A glutamate on one helix of a monooxygenase from an unclassified Thauera meets both chains of the starting antibody Fv. Around it lies an acidic surface, broken by an arginine, a glutamine and several nonpolar side chains. Every structure and binding outcome described here is computed, not measured.

Target sequence: MSTVFIALQTNEETRPIIEAILQDNPTAVVDEQPAMVKINAERELVVRRETIEEITGSEYDLQSLQVNLITMSGNLDQTDDEIRLFWKA

Starting Fv: VH: EVHLVESGGGLVQPGRSLRLSCAASGFTFQYAIMHWVRQAPGKGLEWVSDIRGEGGEPGYADSVKGRFTVSRDNAKNSLYLQMNSLRGEDTAIYYCAKVTVKHPDRPTRVLDVWGQGTTVTVSS VL: DIQMTQSPILLSASVGDRVTITCRASQSIGKKLNWYQQRTNGSPRLLIYAASNLQSGVPSRFSGSGSGTDFTLTINSLQPDDEADYYCQQSLQYSPLTFGAGTRLEIK

Predicted starting complex, target first:
Amino acid sequence: MSTVFIALQTNEETRPIIEAILQDNPTAVVDEQPAMVKINAERELVVRRETIEEITGSEYDLQSLQVNLITMSGNLDQTDDEIRLFWKA
Amino acid sequence: EVHLVESGGGLVQPGRSLRLSCAASGFTFQYAIMHWVRQAPGKGLEWVSDIRGEGGEPGYADSVKGRFTVSRDNAKNSLYLQMNSLRGEDTAIYYCAKVTVKHPDRPTRVLDVWGQGTTVTVSS
Amino acid sequence: DIQMTQSPILLSASVGDRVTITCRASQSIGKKLNWYQQRTNGSPRLLIYAASNLQSGVPSRFSGSGSGTDFTLTINSLQPDDEADYYCQQSLQYSPLTFGAGTRLEIK
């Protein structure tokens, strides 16, 4: 399986996060569902704190993502600066 | 590929209205930040308005505030600019542009895709 | 609001020359400065982002430098297709975005 994804609740807090994920993952495909957005990418998907902050204009703690996180797939590599989902080759 | 096409320009008398459209393709329009930028004849680029994806308040230049309204229809991948109470100084080519965030050392917003522009002429 | 002052307003040069356009911000913007090219009857085209980074597809004879308030666009070995208007744009504030007044580059 080579697809990774992240699924977030759809609300005012997550809209700029979704924007940031699409900016960081330009080939990602969005699957809109009621109250949820699933973002799919091939092999790797990155969420970067600094991109979120650039879009919102405010500081963001990446661990706050858990509040609206429904599910995600792949191996997880997380620092204070980014979350990377991936499948090993 | 990412593509933007403006339309709706024309010749109008002062005090009248026009509505500009920008048709978008090749990206997830619903979440993209979009801008309107205009250029009067022989002049430089002037920012007019921005609109975020769903959520957030639109922004307007002081020169158009109260007269222009930016909107979007995400189902049609379309951006709009409603221009009321038009004045001679609104005469310009109007461009729509898409925001991309570039990642050197720190992320930076750029306008990397522009449409061809649509011309608005406000004249008696 | 952040004002951008561009100079010169008009620049005339020959093919092969090295030319420099400057841009000064009214307050520090770090490296959040972009450069655009606009040929006659064309739309703006991104050249340089974040002061010094070359946009994909832009020839390497273009370069940018600076930080804080003072920024420079340099074109080495000027080519006929470089005849255009050039604009700097600060990207620290987004509402409003502000552009320099432009520099017209004419090729003799």

Numbering runs sequentially along each chain, not by an antibody convention. The glutamate is target E54, and each candidate is built on the best design so far.

The first candidate is heavy-chain T100N + R106K + T108Y, in CDR-H3, where the old residues only graze target Q23, E50 and E54, respectively. After these changes, predicted affinity is much lower. No reliable complex emerges, so the loss cannot be traced to any one change.

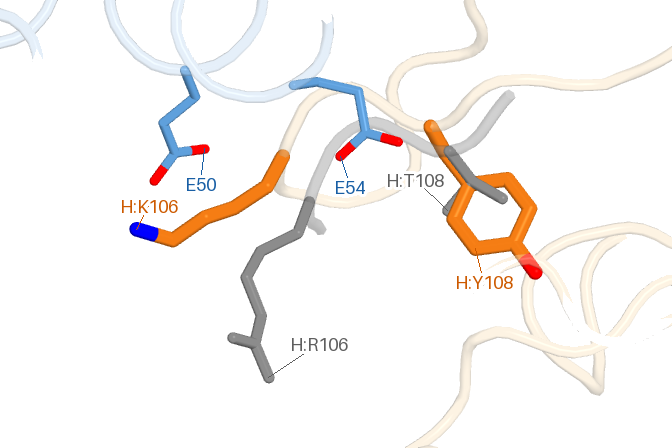
Heavy-chain R106K + T108Y, overlaid on the earlier pose near target E50 and E54, with old side chains gray, new ones orange and target residues blue. Throughout, dashed lines are the polar contacts of just the one model drawn; the text counts only contacts that most of the models share.

Next comes heavy-chain Y31L + I33M with light-chain K32P. Heavy-chain Y31 rests against target I18, E19, L22 and E32 and hydrogen-bonds to the last; heavy-chain I33 touches target E19; light-chain K32 forms a salt bridge with target E54. This combination seems strongly unfavorable to modelled binding. Placement becomes uncertain, plausibly because leucine lacks the hydroxyl and proline the charge.

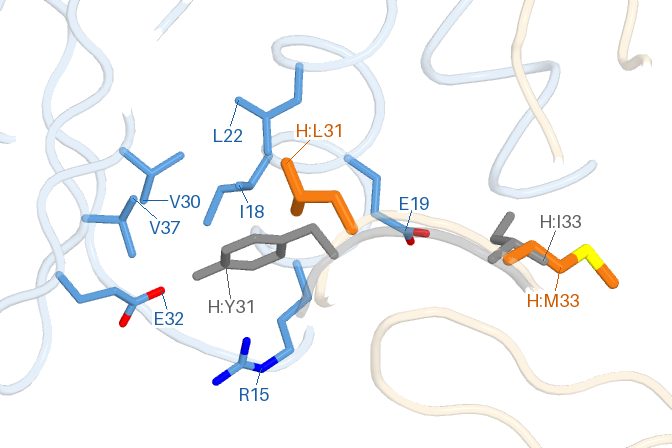
Heavy-chain Y31L + I33M, overlaid on the earlier pose near target I18, E19, L22 and E32.

Heavy-chain G55S alters a CDR-H2 glycine that brushes target E12 and R15. Predicted binding worsens. The pose is unresolved and the cause unclear, though serine adds bulk without a charge to pair with either neighbor.

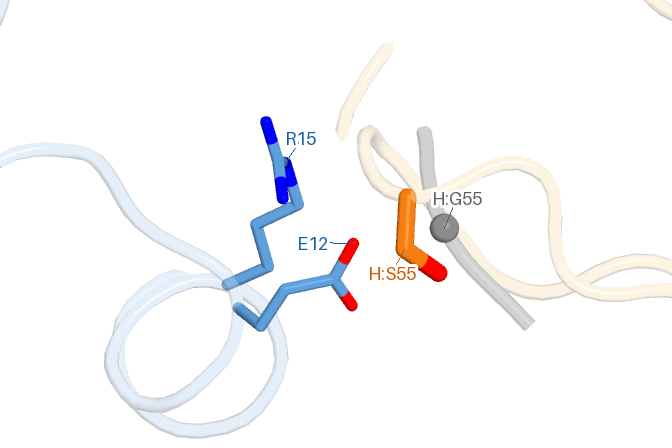
Heavy-chain G55S beside target E12 and R15.

In heavy-chain T100Y + H103D + P107K, the threonine skims target Q23, the histidine hydrogen-bonds to target D24 and leans on T51, and the proline lies against target E50 and E54. After these changes, computed affinity drops sharply. No dependable pose results. Aspartate may repel target D24, and losing proline may loosen the loop.

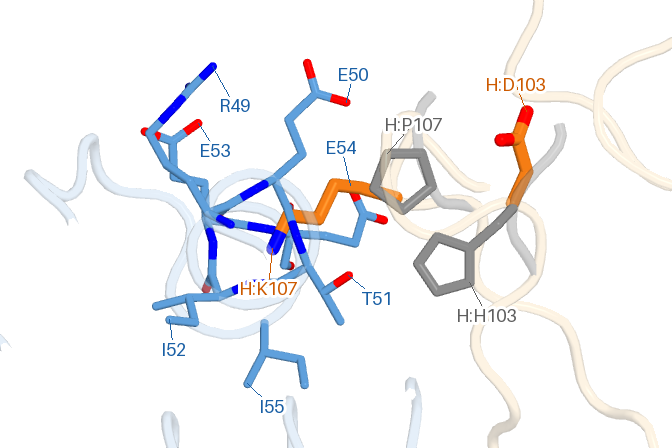
Heavy-chain H103D + P107K, overlaid on the earlier pose near target E50, T51 and E54.

Heavy-chain Q30N + P107H + T108R replaces a glutamine hydrogen-bonded to target E32, the same proline, and the threonine near target E54. The set appears highly unfavorable to predicted binding. The Fv has no settled position; asparagine may be too short for the hydrogen bond, or the loop may need its proline.

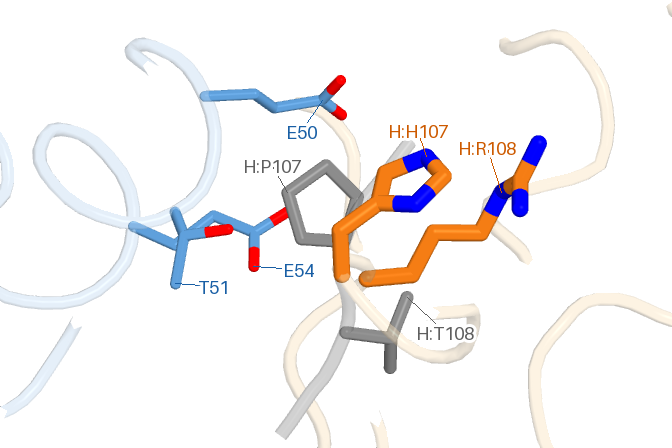
Heavy-chain P107H + T108R beside target E50, T51 and E54.

Heavy-chain V99F changes a residue that hydrogen-bonds to target Q23 through its backbone. Modelled binding worsens, and the pose is unreliable. Phenylalanine has the same backbone groups, so its bulk may instead disturb the loop that presents them.

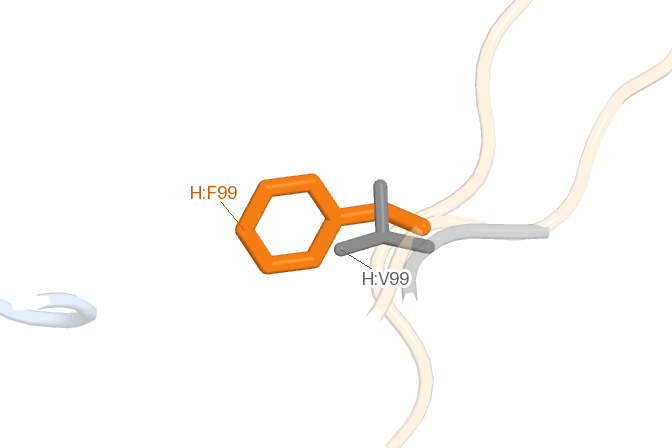
Heavy-chain V99F, overlaid on the earlier pose, with no target residue close enough to draw.

Heavy-chain G55Y + R106Y + T108N alters positions in light contact with target E12 and R15, E50, and E54, respectively. After these changes, expected affinity is far lower. No trustworthy complex is available to explain why, although the added rings could crowd the loops.

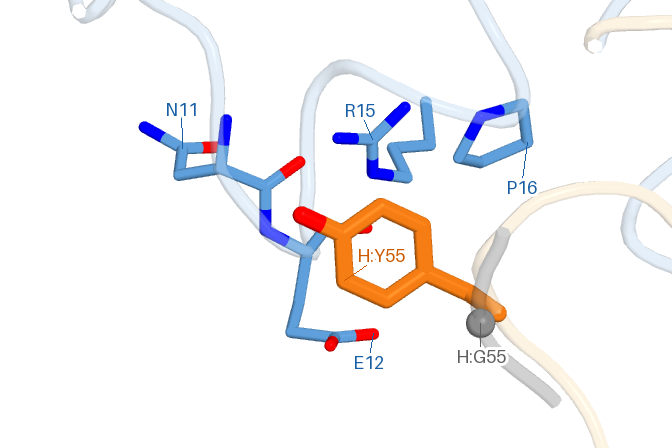
Heavy-chain G55Y, overlaid on the earlier pose near target E12, R15 and P16.

Another candidate joins heavy-chain T100R + V101H to light-chain Y94R. Heavy-chain T100 grazes target Q23, while heavy-chain V101 binds it through the backbone and nestles against it and target T51. Light-chain Y94 lies on target E54 and hydrogen-bonds to it. The combination seems very unfavorable to computed binding. The pose is undetermined, and added positive charge apparently does not suffice on this acidic surface.

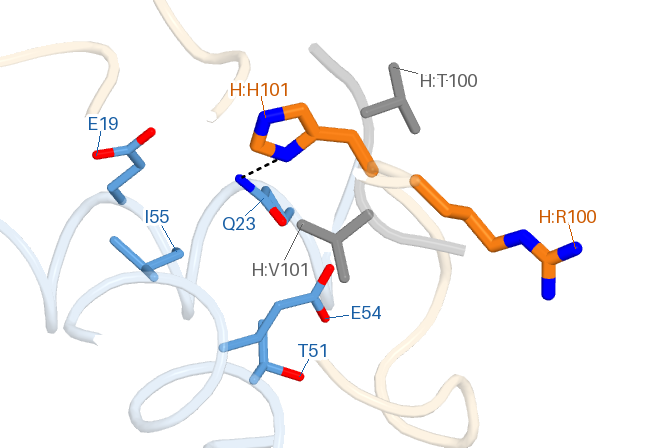
Heavy-chain T100R + V101H beside target Q23, T51 and I55.

Heavy-chain T100H changes only the threonine at the margin of target Q23. Predicted binding worsens greatly, with no credible pose. Asparagine, tyrosine and arginine here also belong to much poorer candidates, suggesting that small, branched threonine helps shape the loop between its backbone-bonding neighbors.

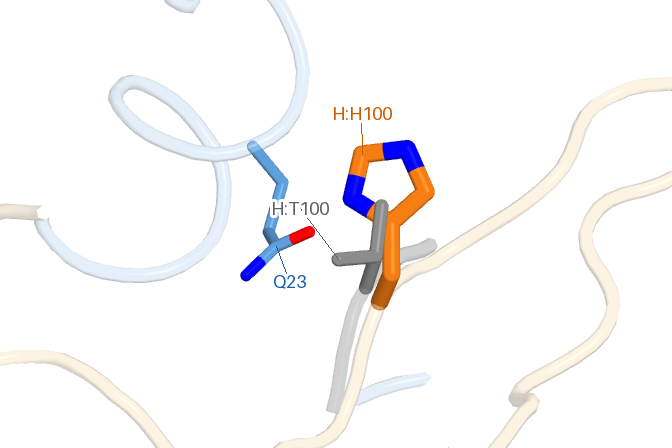
Heavy-chain T100H beside target Q23.

Heavy-chain T28I replaces a CDR-H1 threonine resting on target L22 and V30. After this change, predicted affinity is higher, and the candidate becomes the best design so far. Isoleucine keeps both contacts and probably suits this nonpolar patch. Elsewhere, heavy-chain V101 gains contact with target E54, and light-chain Y94 with target G57.

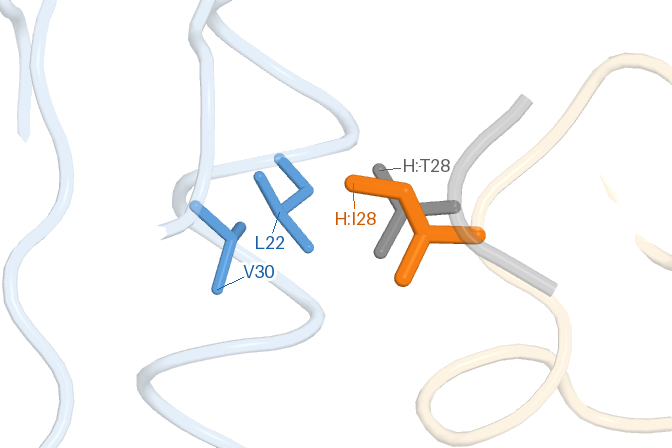
Heavy-chain T28I beside target L22 and V30.

In heavy-chain G53W + G55D + K98Y, the first glycine has no lasting target contact, the second brushes target E12, and the lysine grazes target Q23. The set appears favorable to modelled binding and is carried forward. Tryptophan covers target R15, P16 and I55; aspartate touches target E12 and forms a salt bridge with R15; tyrosine hydrogen-bonds to target Q23. These gains presumably outweigh the loss of contacts from heavy-chain I33 to target E19 and from heavy-chain V101 and R109 to target E54. Aspartate offers a charge that serine and tyrosine lack, but no change can take sole credit.

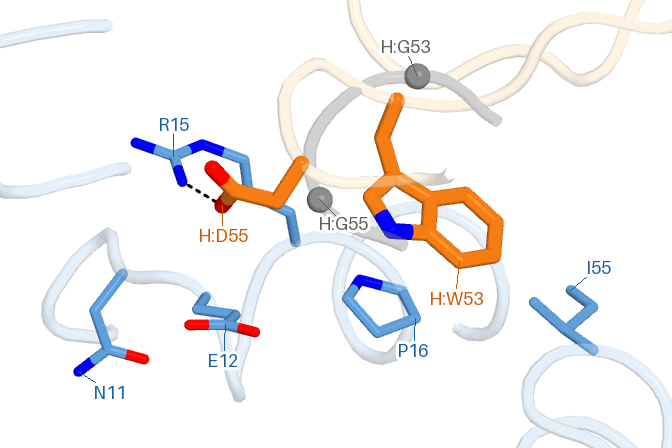
Heavy-chain G53W + G55D beside target E12, R15, P16 and I55.

Heavy-chain A32Y + I33K + P107R alters an alanine skimming target E19, an isoleucine skimming target E19 and I55, and the proline against target E50 and E54. Computed binding worsens greatly, and placement is uncertain. Every candidate lacking this proline fares poorly, consistent with a role in stiffening the loop, though it is never changed alone.

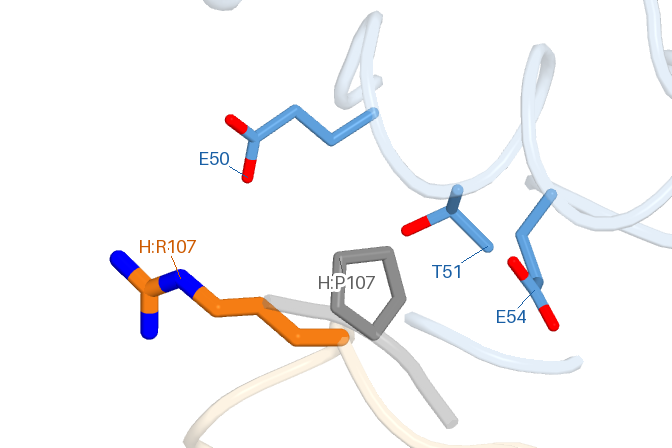
Heavy-chain P107R, overlaid on the earlier pose near target E50, T51 and E54.

Heavy-chain Y31W + Y98F + V101M comes next. Heavy-chain Y31 now lies on target R15, I18 and E19 and hydrogen-bonds to E32. The other two residues hydrogen-bond to target Q23, the valine through its backbone while touching target Q23, T51 and I55. After these changes, expected affinity is much lower. No firm pose emerges; the loss of both tyrosine hydroxyls is a plausible cause.

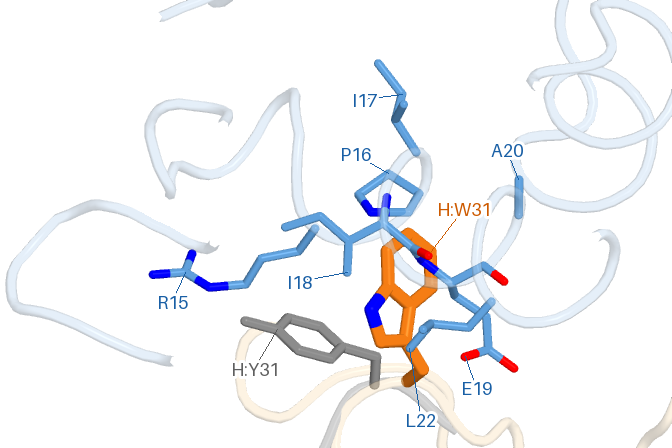
Heavy-chain Y31W, overlaid on the earlier pose near target R15, I18, E19 and L22.

Heavy-chain I28T + Q30R + T108V replaces the isoleucine on target L22 and V30, a glutamine now only grazing target E32, and the threonine near target E54. The combination seems favorable to predicted binding and becomes the best design so far. Arginine forms a salt bridge with target E32, against which heavy-chain Y31 now also rests. The restored threonine keeps only target L22, and valine remains peripheral. The salt bridge is the likeliest source of the gain, though it is not isolated.

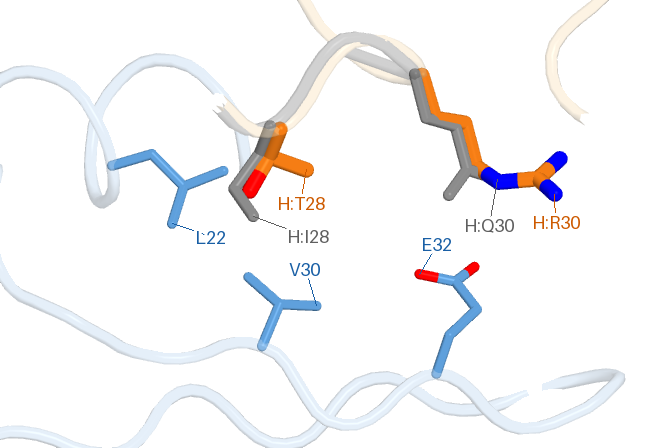
Heavy-chain I28T + Q30R beside target L22, V30 and E32.

Heavy-chain Y31N + I33R is paired with light-chain Y94N. Heavy-chain Y31 contacts target R15, I18, E19 and E32, heavy-chain I33 brushes target E19 and I55, and light-chain Y94 brushes target E54. Modelled binding worsens greatly, and the pose shifts. The heavy-chain asparagine touches target L22 and bonds to the backbone of P26 and A28, arginine pairs with target E19, and the light-chain asparagine finds no stable partner. Heavy-chain W53 trades target P16 and I55 for I18, and heavy-chain T28 leaves target L22. The new polar contacts apparently cannot repay the lost aromatic packing.

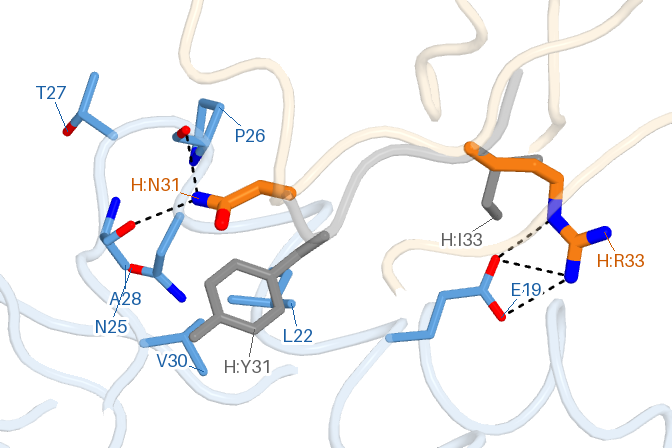
Heavy-chain Y31N + I33R near target E19, L22, P26 and A28, with the old binder overlaid on the new pose.

The best design overall carries heavy-chain Q30R + G53W + G55D + K98Y + T108V. It has a confidently modelled interface and is predicted to bind far better than the start.

Final Fv: VH: EVHLVESGGGLVQPGRSLRLSCAASGFTFRYAIMHWVRQAPGKGLEWVSDIRWEDGEPGYADSVKGRFTVSRDNAKNSLYLQMNSLRGEDTAIYYCAYVTVKHPDRPVRVLDVWGQGTTVTVSS VL: DIQMTQSPILLSASVGDRVTITCRASQSIGKKLNWYQQRTNGSPRLLIYAASNLQSGVPSRFSGSGSGTDFTLTINSLQPDDEADYYCQQSLQYSPLTFGAGTRLEIK

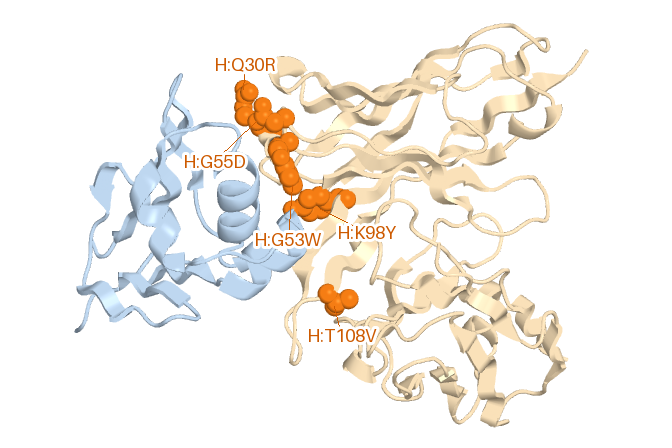
The final complex, with the target pale blue, the binder pale orange and side chains differing from the start as orange spheres.

The predictions favor specifically placed charges: heavy-chain R30 at target E32, acidic heavy-chain E54 and D55 at target R15, and light-chain K32 at target E54. They favor aromatic heavy-chain residues, with Y31 lying along the helix and bonding to target E32, W53 covering target R15, P16 and I55, and Y98 bonding to target Q23. Beside target L22, heavy-chain position 28 accepts threonine or isoleucine.

They also favor keeping the rest of the heavy-chain CDR-H3 contacts: compact V99 and V101 presenting their backbones to target Q23, H103 bonding to target D24, R48 and T51, and P107 and R109 against target E54. The clearest changes to avoid, each tested alone, are heavy-chain T100H, V99F and G55S. Evidence from combinations also argues against replacing heavy-chain Y31 or P107, or adding positive charge merely because the target is acidic.